# Fitting a minibinder to an Aerococcus acetyltransferase

How can a small protein satisfy a surface that mixes backbone hydrogen-bonding groups with oily, aromatic and charged side chains? That is the problem at this site on the Aerococcus [ribosomal protein bS18]-alanine N-acetyltransferase. Our binder has 75 residues, and each round mutates the best design so far, called the parent. All structures and effects on binding here are computed predictions, not laboratory measurements.

Target sequence: MPHIARDWLERGLASPRLYLFLLLDEKQVVLAAATFQLLADEGELLHFAVSPQRRRQGLGAFLLTQALVYLEEQGLARCFLEVRAHNIPAQALYESQRFKCIDQRENYYQDNHEDAKVYLWERSTSDNNIGN

Starting binder: MPRVDASKYLAVVYEFEEDEDEPRLRVYAWRAGEPPEPLDRESAKRYGLQAIELMKGSVIAEVFRELFRRGFIEQ

Modelled complex:
Amino acid sequence: MPHIARDWLERGLASPRLYLFLLLDEKQVVLAAATFQLLADEGELLHFAVSPQRRRQGLGAFLLTQALVYLEEQGLARCFLEVRAHNIPAQALYESQRFKCIDQRENYYQDNHEDAKVYLWERSTSDNNIGN
Amino acid sequence: MPRVDASKYLAVVYEFEEDEDEPRLRVYAWRAGEPPEPLDRESAKRYGLQAIELMKGSVIAEVFRELFRRGFIEQ
């Protein structure tokens, strides 16, 4: 969070918009959460979590689908995230949501010098279907 | 591969936009396949949501800290 706040303050751009998405069951229990920060038409997925007792039930993919559809209607054109290179399940989840790996940053994480992969989601430009 | 029954789940978004004069917090809720609906006192009753208040922007920070403290937030 600190580096993102520094970036937009230094650029003097419009105020960022902050989004907290929650997925609730019928008993109002929070099952998953995601936070995004948008500046103009670009955004970053800052945090993403699924309840430990409910992981691997498709709830993460479901929440991300709902969030990205909503944010696209709010003008989101591109969304970035960073993830540990060894976190294969998270990478698979993001790829299932049309995120694509665009970069790998060496020794990004200070605790163990693990690389980060940078992923990008882009809004559909419509009629990009080659076979149609 | 698990299948999610969309009718069982409610999505809620807290949207915070900082403004020099008056910060804004908007809250919307929806079931999958339905349009987002503003969450006010009347619509909250229809969803059975007693604890979701129309809140000041500082509440987003508090919810975020709570999710982190409980281990729900990871990168």

## 1. Phe16Ser and Tyr28Trp

Phe16, in the binder's first strand, pairs backbones with target Leu18 and rests against it. Tyr28, in its second strand, only grazes target Tyr70. Does the Phe16Ser, Tyr28Trp variant bind less or more avidly than the parent?

Far less avidly, by prediction. No reliable bound arrangement emerges. Serine may strip away useful nonpolar contact, or tryptophan may crowd its neighbours, but the pair cannot be separated.

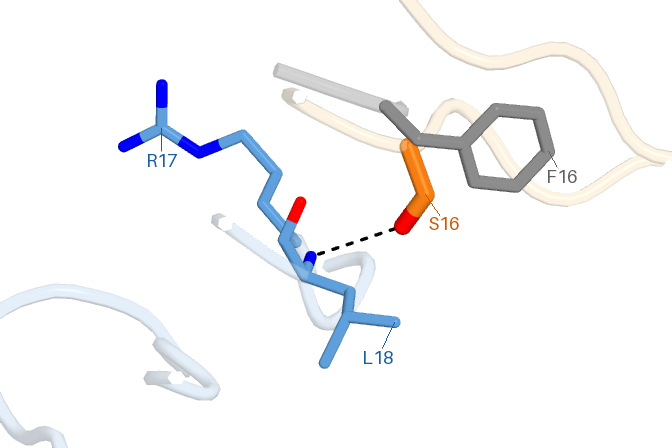
Phe16Ser near target Arg17 and Leu18, with the old side chain gray, the new one orange and target residues blue. In every panel, a dashed line is a polar contact in that particular model; the text counts only contacts that most of the models share.

## 2. Ala32Leu and Glu74Asp

Binder loop residue Ala32 touches target Phe62, while Glu74, in the binder's second helix, forms a salt bridge with target Arg55. What do Ala32Leu and Glu74Asp do to binding?

Nothing notable; predicted binding holds steady, and the parent stays. The leucine reaches target Leu23, Phe62 and Gln66, and the aspartate trades the salt bridge for a backbone hydrogen bond with target Phe48. Losses elsewhere, including binder Glu15's hydrogen bond to target Tyr70, may offset any gain.

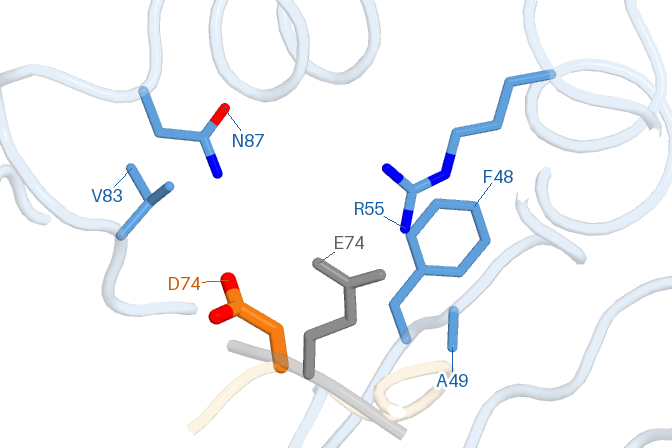
Glu74Asp with target Phe48, Ala49 and Arg55 among the nearby residues.

## 3. Tyr9Trp and Val12Leu

Binder loop residue Tyr9 nestles among target Leu23, Asp25, Leu31, Leu59 and Phe62 and hydrogen-bonds to target Arg54. Binder Val12, in the first strand, pairs with target Leu22 and touches Leu24. We need a binder at least as good as the parent. Does Tyr9Trp with Val12Leu clear that bar?

No, it is predicted to fall far short, with no dependable placement on the target. Both side chains grow, so crowding at either is plausible.

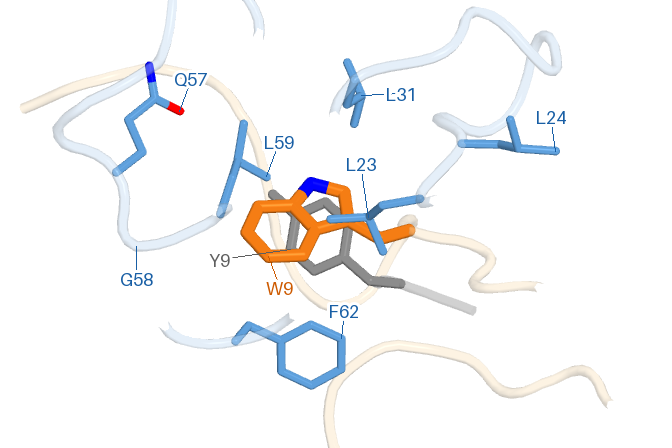
Tyr9Trp amid target residues including Leu23, Leu31, Leu59 and Phe62.

## 4. Leu10Glu and Ala11Ser

In the binder's first strand, Leu10 lies against target Leu24 and bonds to its backbone. Binder Ala11 brushes target Leu22 and Leu23. In which direction do Leu10Glu and Ala11Ser push binding?

Steeply downward, in the prediction. The glutamate keeps the backbone bond but loses the packing, and the serine makes only glancing contacts. Binder Tyr9 also loses target Asp25 and Phe62. This stretch probably needs nonpolar side chains as well as backbone pairing, though either mutation could be responsible.

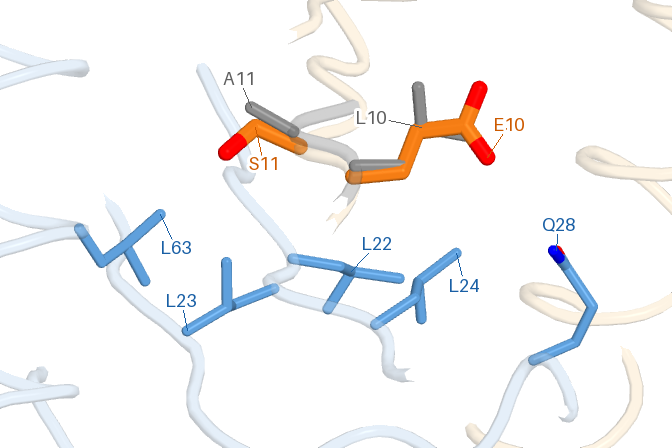
Leu10Glu and Ala11Ser beside target Leu22, Leu23, Leu24, Gln28 and Leu63.

## 5. Ala32Ile

Binder Ala32 offers target Phe62 just a methyl group. Could you say whether Ala32Ile is a favourable change?

It is predicted to be neutral and is not kept. Isoleucine touches target Phe62 and Gln66, but binder Trp30 stops packing against that glutamine. As with leucine earlier, extra bulk seems to fit here without adding anything overall.

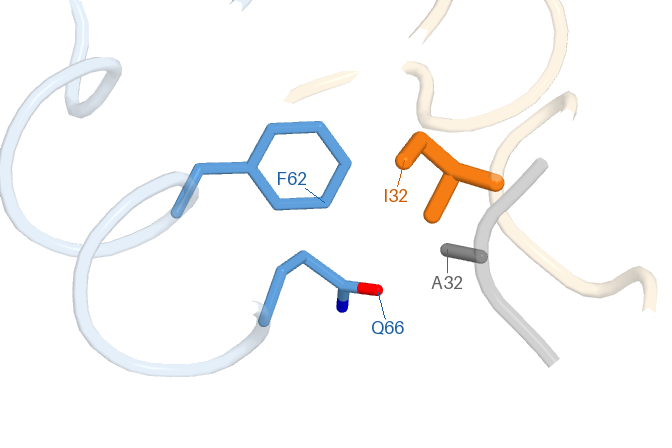
Ala32Ile next to target Phe62 and Gln66.

## 6. Ile73Leu and Glu74Ala

At the end of the binder's second helix, Ile73 skims target Ala49, and binder Glu74 pairs its charge with target Arg55. Does the Ile73Leu, Glu74Ala variant bind less or more avidly than the parent?

About equally avidly, as modelled, so the parent stands. The binder shifts, and neither new residue holds a lasting target contact. Since both replacements of Glu74 lose the salt bridge without evident cost, it appears dispensable.

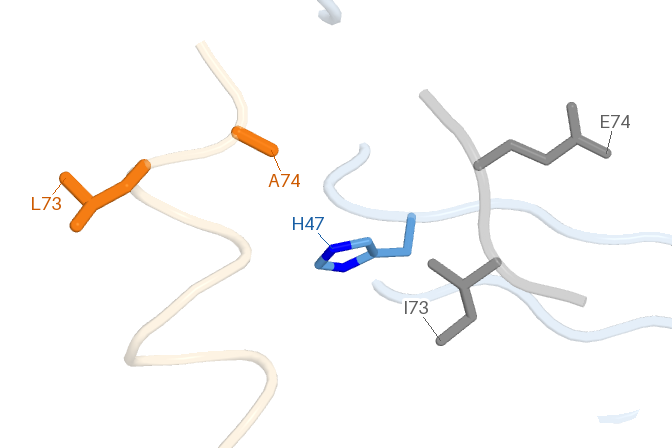
Ile73Leu and Glu74Ala near target His47, with the parent overlaid on the new pose.

## 7. Tyr28Met

Binder Tyr28 sits at the fringe of the interface, just reaching target Tyr70. What does Tyr28Met do to binding?

Little; computed binding holds steady, and the mutation is left behind. Flexible methionine settles against target Tyr70, which also gains a hydrogen bond from binder Arg26, while binder Phe64 exchanges target His47 for Leu20. An aromatic ring seems unnecessary at position 28.

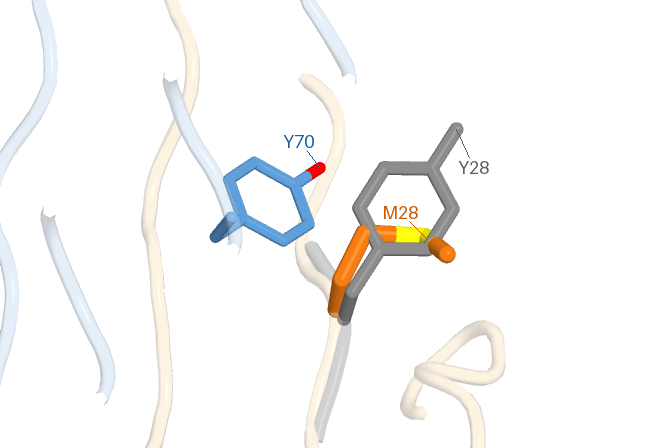
Tyr28Met beside target Tyr70.

## 8. Glu15Ile

Binder Glu15, in the first strand, lies against target Tyr19 and hydrogen-bonds to target Tyr70. Does Glu15Ile at least match the parent?

Yes, and it is predicted to surpass it by far, becoming the new parent. Isoleucine packs against both tyrosines. Its branched hydrocarbon suits a strand and probably covers these rings without the cost of drawing a carboxylate out of water. The binder also shifts, so that its Arg46 hydrogen-bonds to target Gln28 and its Gln50 to the backbone of target Gln28 and Val30, which may contribute.

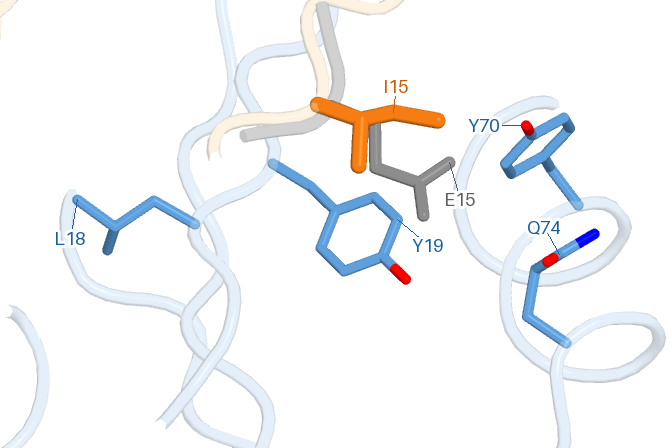
Glu15Ile with target Leu18, Tyr19, Tyr70 and Gln74.

## 9. Val59Asp

Binder Val59, in the second helix, has no consistent target contact in this parent. In which direction does Val59Asp push binding?

Sharply downward, by prediction. Aspartate finds no partner either, but the binder moves and loses hydrogen bonds to target Arg54 and Gln28. Local contacts do not explain this. The short, negatively charged side chain may unsettle the helix or its placement.

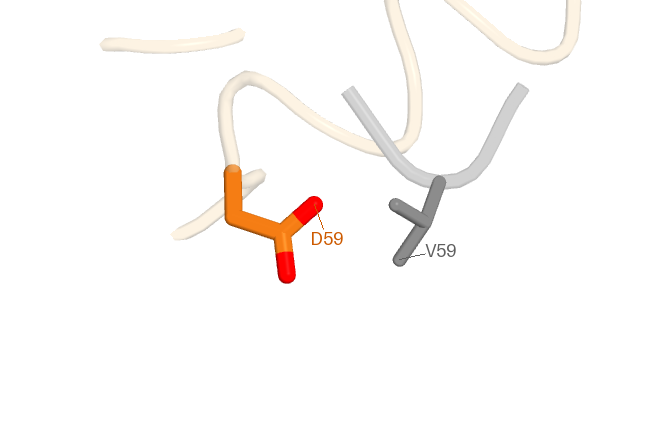
Val59Asp with the parent overlaid on the new pose and no target residue close enough to draw.

## 10. Val12Glu and Val13Trp

Binder Val12 pairs backbones with target Leu22, and its strand neighbour Val13 sits among target Tyr19, Phe21 and Tyr70. Is Val12Glu with Val13Trp favourable for binding?

No, the prediction is strongly unfavourable and yields no trustworthy complex. Glutamate brings charge toward a leucine-rich strand, and tryptophan may overfill the space among the aromatic rings. Either could suffice.

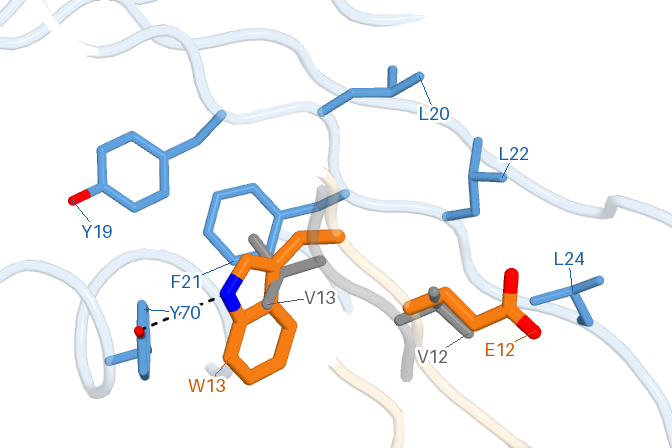
Val12Glu and Val13Trp with target residues including Tyr19, Phe21, Leu22 and Tyr70.

## 11. Ala6Thr and Val13Glu

Binder loop residue Ala6 touches target Phe62, while binder Val13 faces target Tyr19, Phe21 and Tyr70. Does the Ala6Thr, Val13Glu variant bind less or more avidly than the parent?

Much less avidly, as computed. Both new residues keep those partners, and glutamate even hydrogen-bonds to target Tyr70. Yet the binder shifts, its Ile15 leaving that tyrosine and its Tyr9 leaving target Phe62 and Arg54. Burying charge among rings likely costs more than the bond repays, although threonine may share the blame.

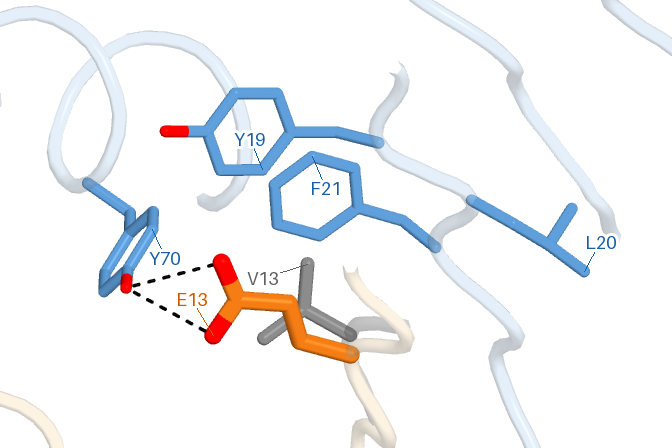
Val13Glu among target Tyr19, Leu20, Phe21 and Tyr70.

## 12. Arg46Leu and Met55Arg

In the binder's first helix, Arg46 hydrogen-bonds to target Gln28. Binder Met55, farther along, presses against target Leu20, Ala33 and His47. What do Arg46Leu and Met55Arg do to binding?

They greatly weaken predicted binding. Neither replacement stays in touch with the target, the pose changes, and binder Gln50 loses its hydrogen bonds. Leucine's side chain cannot donate a hydrogen bond, and arginine is ill suited to a largely nonpolar patch, so either mismatch may matter.

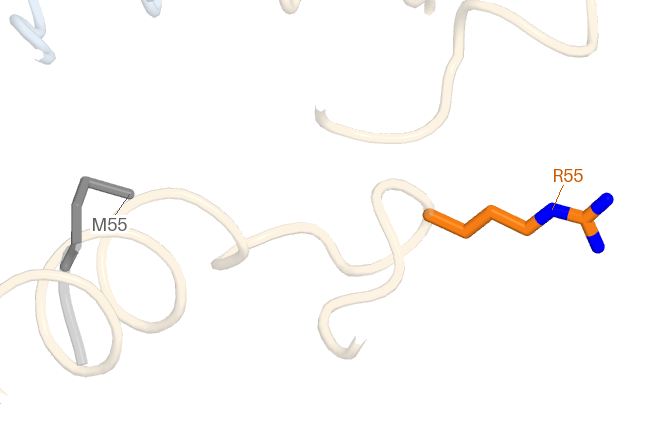
Met55Arg with the parent superimposed on the new pose and no target residue within drawing range.

## 13. Tyr47Phe and Leu49Glu

Binder Tyr47, in the first helix, leans on target Leu24 and Gln28, whereas binder Leu49 has no regular target partner. Does Tyr47Phe with Leu49Glu clear the bar set by the parent?

Yes, it surpasses it in predicted binding, and both mutations join Glu15Ile in the new parent. Phenylalanine keeps the same contacts, and glutamate stays off the target. Binder Ser58 now meets target His47, and binder Phe68 meets target Leu20. Shedding a hydroxyl beside leucine may help, as may a charge that could face water, but neither is tested alone.

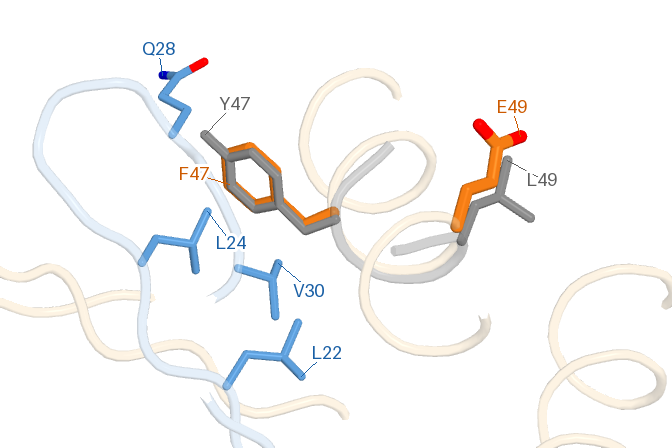
Tyr47Phe and Leu49Glu with target Leu22, Leu24, Gln28 and Val30.

## 14. Val59Arg

In this parent, binder Val59 touches target Leu9. In which direction does Val59Arg push binding?

Nowhere; predicted binding stays put, and the parent is retained. Arginine gives up the leucine contact, while binder Pro2 picks up target Gln57. Position 59 evidently need not be hydrophobic. Aspartate's earlier penalty may reflect its negative charge or shape, although the parents differ.

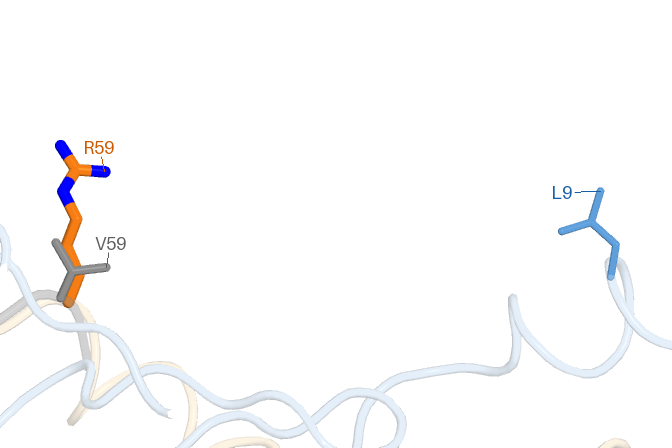
Val59Arg near target Leu9.

## 15. Met1Asn

Met1, at the start of the binder's opening loop, makes no persistent contact with the target. Could you say whether Met1Asn is favourable?

It is neither favourable nor harmful in the prediction, and is not adopted. Asparagine also remains unengaged, as might be expected at a free terminus. The binder's second helix gains contacts with target Ile4, Trp8 and Leu9, without evident benefit.

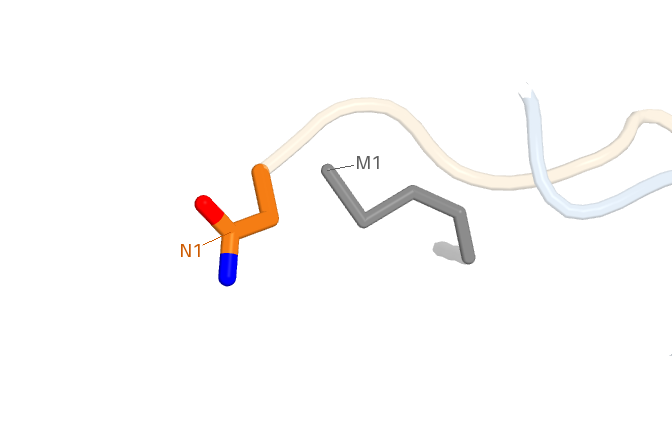
Met1Asn with the parent laid over the new pose and no target residue near enough to show.

## 16. Met1Asn and Val63Ile

Binder Met1 has no steady partner, while binder Val63, in the second helix, rests on target Leu9. Does the Met1Asn, Val63Ile variant bind less or more avidly than the parent?

About equally avidly, by prediction, so the parent remains. Asparagine stays free, and isoleucine only brushes target Leu18. Since Met1Asn alone is neutral, the slightly larger side chain at position 63 probably matters little too.

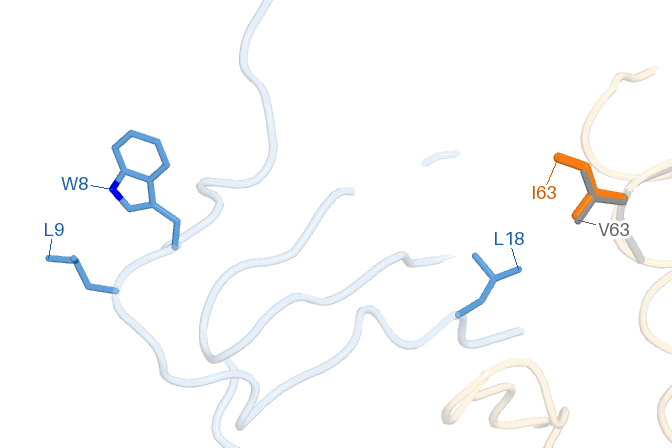
Val63Ile with target Trp8, Leu9 and Leu18.

## What this target wants

The best design comes from round 13 and carries Glu15Ile, Tyr47Phe and Leu49Glu. Its predicted binding is far better than the starting binder's, and its interface is modelled with confidence.

Final binder: MPRVDASKYLAVVYIFEEDEDEPRLRVYAWRAGEPPEPLDRESAKRFGEQAIELMKGSVIAEVFRELFRRGFIEQ

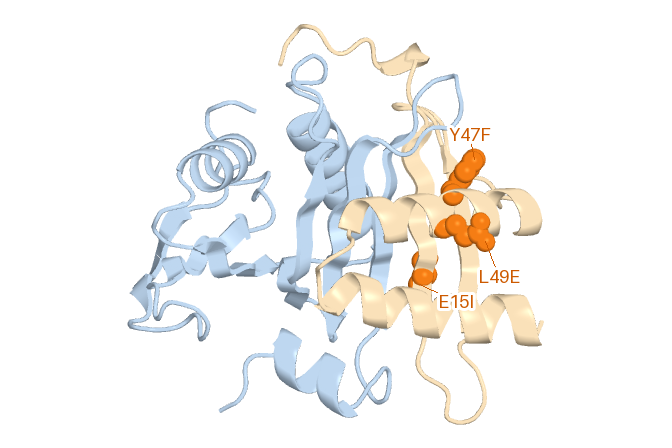
The whole final complex, with the target pale blue, the binder pale orange and side chains that differ from the start as orange spheres.

The predictions favour a binder strand whose positions 10, 12, 14 and 16 pair with the backbone of target Leu24, Leu22, Leu20 and Leu18, backed by nonpolar or aromatic side chains. Against target Tyr19, Phe21 and Tyr70, they favour compact, branched hydrocarbons at binder positions 13 and 15, with Ile15 the only gain traced to a single mutation.

Around this strand, the preferred model keeps binder Tyr9 among target leucines and binder Trp30 against target Phe21, Gln66 and Tyr70. The binder's first helix supplies hydrogen-bond donors at 46 and 50 and nonpolar packing at 47 and 55. Binder positions 1, 32, 63, 73 and 74 accept the replacements tried without predicted gain, as does 28 with methionine.

The predictions disfavour aspartate at binder position 59. With less certainty, because the mutations come in pairs, they also discourage glutamate at 10, 12 or 13, serine at 11 or 16, extra bulk at 9, 12, 13 or 28, leucine at 46 and arginine at 55. Overall, they favour covering this target's oily patches with side chains that fit, and keeping charge away from those patches.